Tuning a nanobody against a DinB family protein

The target is a DinB family protein from a Chloroflexota bacterium: MPYDEPADLIASAEATIDTIALLLGDISEEVGDTPGAWSIAQILNHLLDTERRYFARVRRLRTESQPQMKVMPDADVTRLTALQAWKLFYKLRQRHIRLLRSLKPGEWRRSGTLSPIGKVTIAGIIRHMSAHDAAHTAQIARRLSGRPG

The starting nanobody is: QVQLQQSGGGLVQAGGSLRLSCAASGRISDIFEVGWFRQAPGKEREFVGGIYSLADITTYADSVRGRFTISRDDAKATVYLQMNSLKPEDTAVYYCATDFRYGDYISFGGFVIWGQGTQVTVSS

Predicted starting complex, target first:
């Protein structure tokens, strides 16, 4: 992604919040589950879990010299309702965006390793986050329309 | 490295109350979730309840719902477990735990930093 300016990466992170807010504004208690697919609550709990991971990685890349990080297994526990998970995700993403806005231009290139993936930068982490956001916001939209997968 | 220091246990009669404390020390600056667990002799460790730092959201195991309350004092970086209407079956070593801020292991089931444990004994 050679064209990703910091402002574009931040705008993408904000767009995720706006998109999910619009989608959930149409949510009803009767949104059906599709067998073999995640419920809205499962998707939102997953987004919250991954947001905590992205935020932690960005903070380490900012504060440590060449941190050595590992990709750890996902937690498979959905403990929050859809609205609780959304509320926490929203608040954490807002904190995350404030962190990103506070970065000096050169800090976006701060690097470390993320095993087994390899070398990563703050910009790279946020680029990956944006793609992950897009996949799961599309997943939410499909569940609300009653379409599978 | 983050460390959790527990206090507040002891011996109490059935029907009584205790408050446990879990204070963070070391390099903690951002705790997203604190969980309480307990382990009775000869039993597996079980989840008691948890609290999220970014919102006023708590969760409880069914066995303690309505009797236990989790709260937090952000200025002191301390989480409390208020235990009321105690029963002999609440006898256990209680642990607080939190997610690992400086690693990639941050999840709702990924508690990796544990307090030292506090004995609670409820007599008949």
């Amino acid at each position: 992604m050679p064209y990703d300016e910091p402002a574009d990466l931040i705008a993408s992170a904000e767009a995720t919040i706006d998109t999910i807010a619009l989608l959930l504004g149409d949510i009803s208690e009767e949104v059906g589950d599709t067998p073999g697919a995640w419920s809205i609550a499962q998707i939102l709990n997953h987004l919250l879990d991954t947001e905590r991971r992205y935020f932690a990685r960005v903070r380490r890349l900012r504060t440590e010299s060449q941190p050595q990080m590992k990709v750890m297994p996902d937690a498979d526990v959905t403990r929050l309702t859809a609205l609780q998970a959304w509320k926490l995700f929203y608040k954490l993403r807002q904190r995350h965006i404030r962190l990103l806005r506070s970065l000096k231009p050169g800090e976006w290139r701060r690097s470390g390793t993320l095993s087994p993936i390899g070398k990563v930068t703050i910009a790279g982490i946020i680029r990956h986050m944006s793609a992950h956001d897009a996949a799961h916001t599309a997943q939410i939209a499909r569940r609300l329309s009653g379409r599978p997968g | 490295q983050v460390q959790l220091q527990q206090s507040g246990g002891g011996l109490v009669q059935a029907g009584g109350s205790l408050r446990l404390s879990c204070a963070a020390s070391g390099r903690i600056s951002d705790i997203f979730e604190v969980g309480w667990f307990r382990q009775a002799p000869g039993k597996e460790r079980e989840f008691v309840g948890g609290i999220y730092s970014l919102a006023d959201i708590t969760t409880y195991a069914d066995s303690v719902r309505g009797r236990f309350t989790i709260s937090r004092d952000d200025a002191k970086a301390t989480v409390y477990l208020q235990m009321n209407s105690l029963k002999p079956e609440d006898t256990a070593v209680y642990y607080c735990a939190t997610d690992f801020r400086y690693g990639d292991y941050i999840s709702f089931g990924g508690f990796v930093i544990w307090g030292q444990g506090t004995q609670v004994t409820v007599s008949s």

Both chains are numbered sequentially, with no antibody numbering scheme. Every structure and effect here comes from a prediction model, and binding was never measured.

The nanobody sits on a mostly helical patch of leucines and basic residues. Its CDR2 covers the target's Leu80, Leu88 and Leu92, while Phe32 in CDR1 meets target Phe55. Its Glu33 and Asp99 pair with target Arg52, and Glu33 also reaches Arg79. All mutations are in the nanobody, and each variant is compared with the baseline, the best design so far.

1. Ile106Thr in CDR3 is predicted to strengthen binding. The isoleucine rests on target Ala56, whereas the smaller, polar threonine has no consistent partner, and the nanobody's Phe32 also leaves target Phe55. These contacts don't explain the gain, but Thr106 joins the baseline.

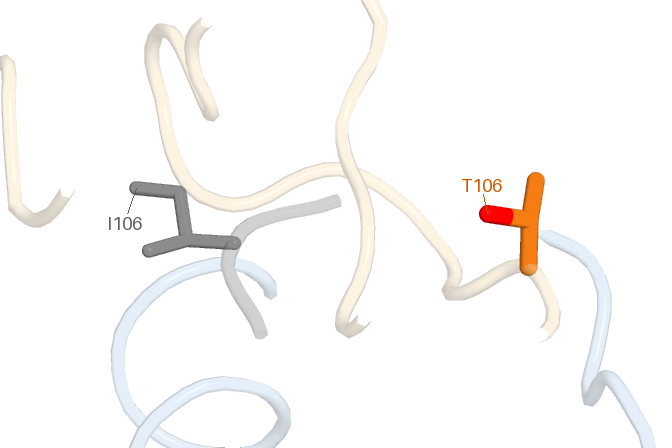
Ile106Thr, with the old binder overlaid on the new pose and no target residue near enough to draw; close-ups show old side chains in gray, new ones in orange and target residues in blue. Throughout, dashed lines are the polar contacts of just the one model drawn; the description keeps to bonds found in a majority of the models.

2. Tyr52Phe in CDR2, with Asp104Asn and Ser107Val in CDR3, is strongly disfavored by the calculation. The model can no longer place the nanobody reliably. Phenylalanine lacks the hydroxyl that probably makes Tyr52's hydrogen bond to target Arg79, though the other mutations may share the blame.

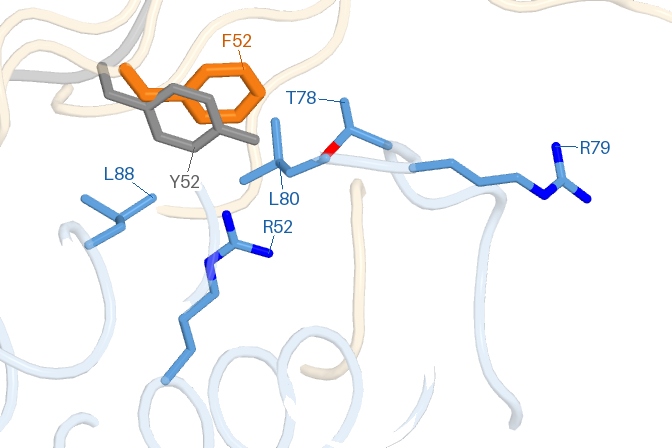
Tyr52Phe near target Arg79, Leu80 and Leu88.

3. Ser29Tyr and Glu33Arg in CDR1, plus Ile57Leu in CDR2, are predicted to be very damaging. The binding position becomes uncertain. Glu33Arg is the natural suspect, since it puts a positive charge where an acid pairs with target Arg52 and Arg79, but it is not tested alone.

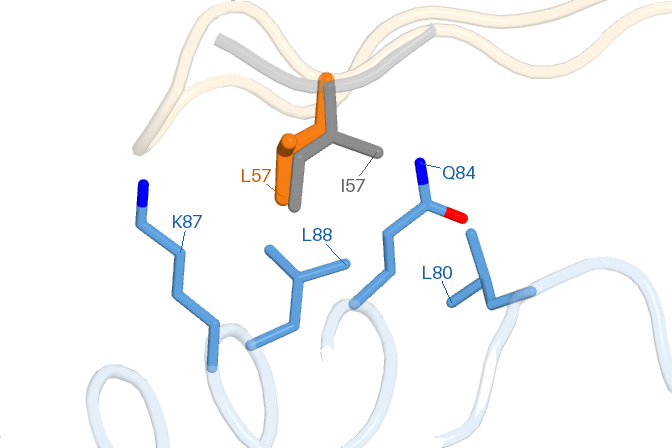
Ile57Leu, overlaid on the earlier pose, near target Gln84, Lys87 and Leu88.

4. Tyr52Trp with Tyr105Gly underperforms badly in silico. No dependable complex emerges. Tryptophan may fit poorly against target Leu80 and Leu88, while glycine removes a CDR3 side chain that lies against target Arg53 and hydrogen-bonds to the backbone of Asp49. Either could be responsible.

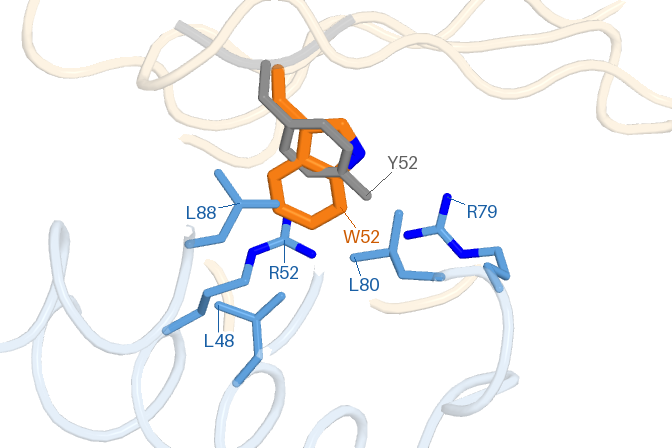
Tyr52Trp near target Arg79, Leu80 and Leu88.

5. Asp104Pro is predicted to weaken binding sharply. The aspartate touches target Met69, and with proline the docking becomes unclear. Losing the charge or constraining the CDR3 backbone might account for this.

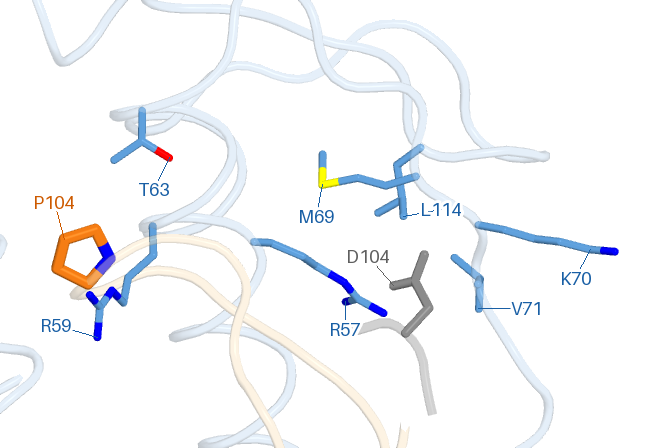
Asp104Pro, overlaid on the earlier pose, near target Arg57, Met69 and Lys70.

6. Tyr52Pro is heavily disfavored by the calculation. The model finds no convincing placement. This single mutation suggests that the tyrosine matters: proline can reproduce neither its hydrogen bond to target Arg79 nor its broad contact with Leu80 and Leu88, and may distort CDR2.

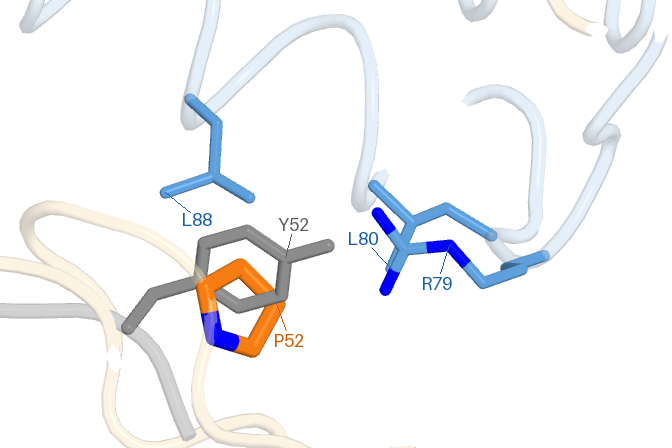
Tyr52Pro, overlaid on the earlier pose, near target Arg79, Leu80 and Leu88.

7. Asp104Trp is predicted to be severely damaging. A large aromatic might seem to suit target Met69, yet the pose becomes unreliable. Tryptophan and proline both remove the acid, hinting that charge or polarity is useful here.

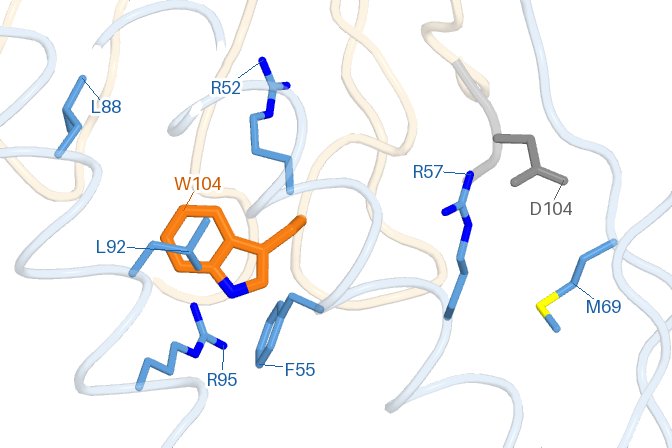
Asp104Trp, overlaid on the earlier pose, with target Arg52, Arg57 and Met69 among the residues drawn.

8. Phe32Val with Ile57Phe falls far short of the baseline in silico. The interface is no longer well defined. Valine shrinks the side chain lying against target Arg52 and Leu92, while phenylalanine adds bulk beside Gln84 and Leu88. A gap or a clash is plausible.

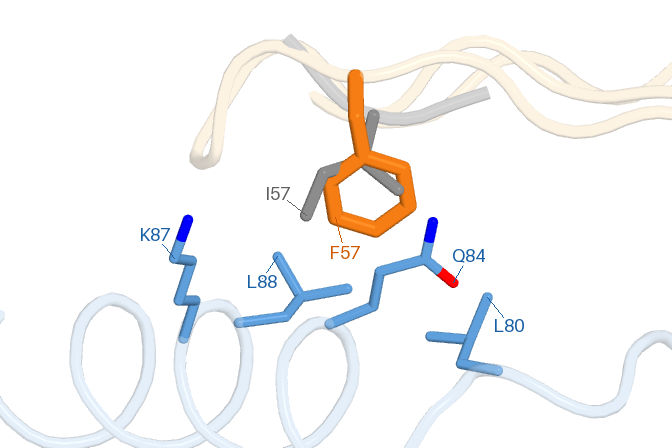
Ile57Phe near target Gln84, Lys87 and Leu88.

9. Arg101Tyr in CDR3 is predicted to be advantageous. The arginine only grazes target Ala56, Arg59 and Thr63. The tyrosine nestles against Phe55, Leu92 and Arg95, hydrogen-bonding to the last, so a neutral ring probably suits this basic, partly greasy surface better. The pose shifts: the nanobody's Phe32 reaches target Leu48, and target Arg52 loses its salt bridge to Glu33 but gains a hydrogen bond to the backbone of Phe100. Tyr101 is kept.

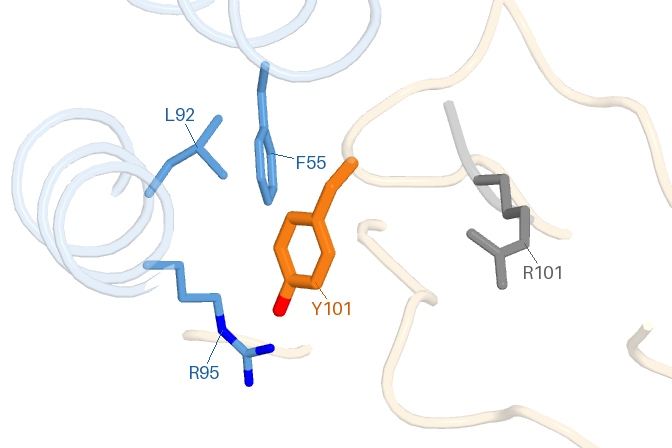
Arg101Tyr, with the old binder overlaid on the new pose, beside target Phe55, Leu92 and Arg95.

10. Leu54Trp in CDR2 with Phe100Leu in CDR3 outperforms the baseline in silico. Tryptophan keeps the leucine's contacts with target Lys91, Leu92 and Arg95 and extends to Leu88, while Leu100 preserves the backbone bond to Arg52. The nanobody's Ala55 gains a backbone hydrogen bond to target Lys91, though Tyr52 leaves target Leu80. The broader ring may help, but the credit cannot be divided. Both carry forward.

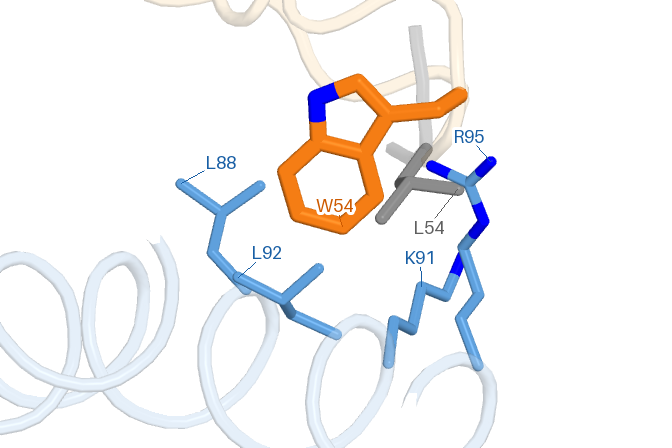
Leu54Trp against target Leu88, Lys91, Leu92 and Arg95.

11. Thr59Ser in CDR2 with Asp99Glu in CDR3 is predicted to weaken binding greatly. Serine gives up the threonine's contact with target Leu80 and only brushes Arg79. Glutamate keeps the salt bridge to target Arg52, but the bond from the nanobody's Ala55 to Lys91 disappears. These modest changes don't readily explain so large a drop.

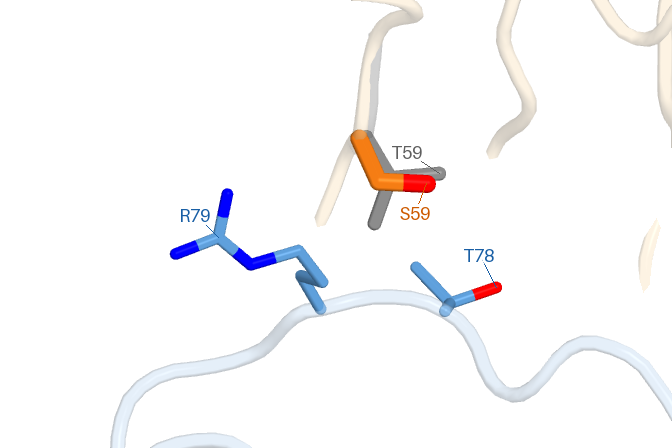
Thr59Ser, with the old binder overlaid on the new pose, near target Thr78 and Arg79.

12. Ser29Asp in CDR1 with Ser53Leu in CDR2 is favored by the calculation. Position 29 skims target Arg59 before and after, position 53 has no stable partner either way, and Tyr101 loses its hydrogen bond to target Arg95. Extra negative charge near an arginine may help, though the contacts offer no clear reason. Both enter the baseline.

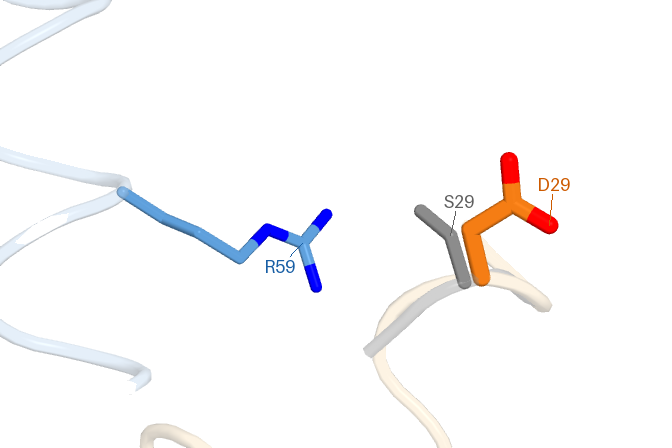
Ser29Asp near target Arg59.

13. Asp104Glu is predicted to be tolerated, with essentially no change. Both acids lie against target Met72, and new contacts between the nanobody's Tyr105 and target Asp49 bring no net benefit. This fits a preference for an acid at position 104, although the pose has moved since the earlier substitutions. The baseline stands.

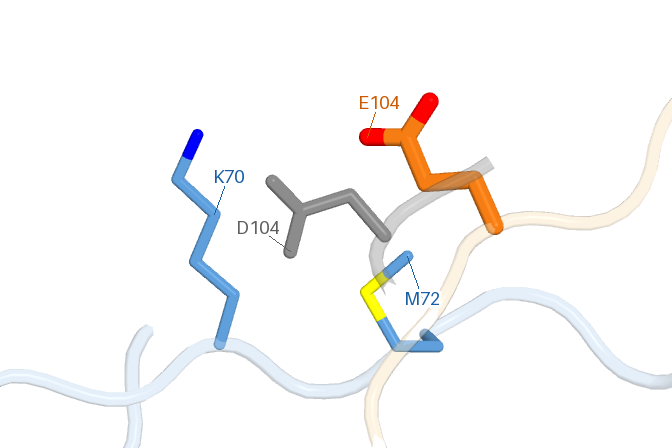
Asp104Glu near target Lys70 and Met72.

14. Asp99Leu, Tyr102Ser and Asp104Glu, all in CDR3, are together predicted to strengthen binding. Leu99 replaces a salt bridge to target Arg52 with nonpolar contact, Ser102 largely gives up the tyrosine's hold on target Ala56 and Arg60, and Glu104 touches Lys70 as well as Met72. The nanobody's Tyr101 gains contact with target Arg59 and a backbone hydrogen bond to Arg52. Since Asp104Glu alone was neutral, the gain probably needs at least one of the others. All three are kept.

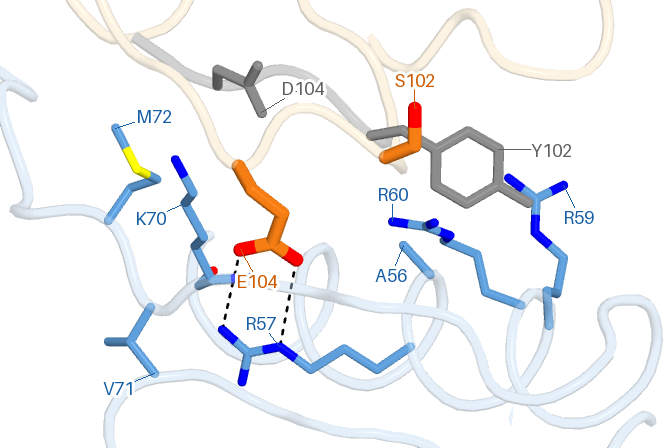
Asp104Glu and Tyr102Ser near target Ala56, Arg60, Lys70 and Met72.

15. Asp30Asn in CDR1, Ile57Thr in CDR2 and Gly109Leu in CDR3 underperform in silico. Asparagine forfeits a salt bridge to target Arg59, threonine keeps Leu88 but loses Lys87 and Lys91, and leucine scarcely reaches Val77 and Arg79. The nanobody's Gly103 also loses its backbone bond to target Arg52. Any of these losses could contribute, and the baseline is retained.

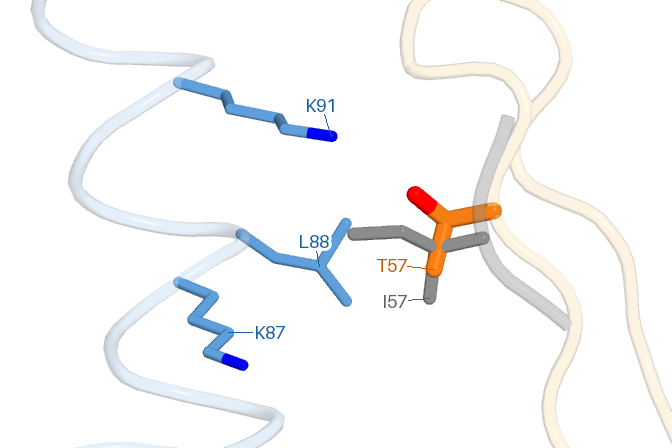
Ile57Thr near target Lys87, Leu88 and Lys91.

The best design is variant 14, which has a confidently modelled interface and far outperforms the start in silico: QVQLQQSGGGLVQAGGSLRLSCAASGRIDDIFEVGWFRQAPGKEREFVGGIYLWADITTYADSVRGRFTISRDDAKATVYLQMNSLKPEDTAVYYCATLLYSGEYTSFGGFVIWGQGTQVTVSS

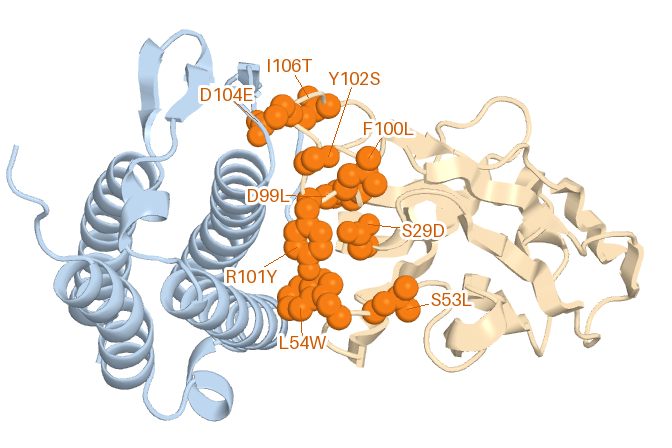
The final complex, with the target pale blue, the binder pale orange and side chains that differ from the start as orange spheres.

For this target, the predictions favor aromatic and aliphatic cover for the exposed helices. The nanobody's Tyr52, Trp54 and Ile57 gather around target Leu88, Phe32 meets Leu48 and Leu92, and Tyr101 lies against Phe55 and Arg59. Target Arg52 is held by backbone hydrogen bonds from Leu100, Tyr101 and Gly103, with Leu99 alongside, so it appears not to need a salt bridge.

Elsewhere the predictions favor acids: the nanobody's Asp30 pairs with target Arg59, Glu33 pairs with Arg79, and Glu104 sits by Lys70 and Met72. They most clearly disfavor proline at nanobody position 52 and proline or tryptophan at 104. Arginine at 101 fares worse than tyrosine. Reversing the charge at 33, neutralizing 30, shrinking 32 or replacing Ile57 also looks risky, though that evidence comes only from combined mutations.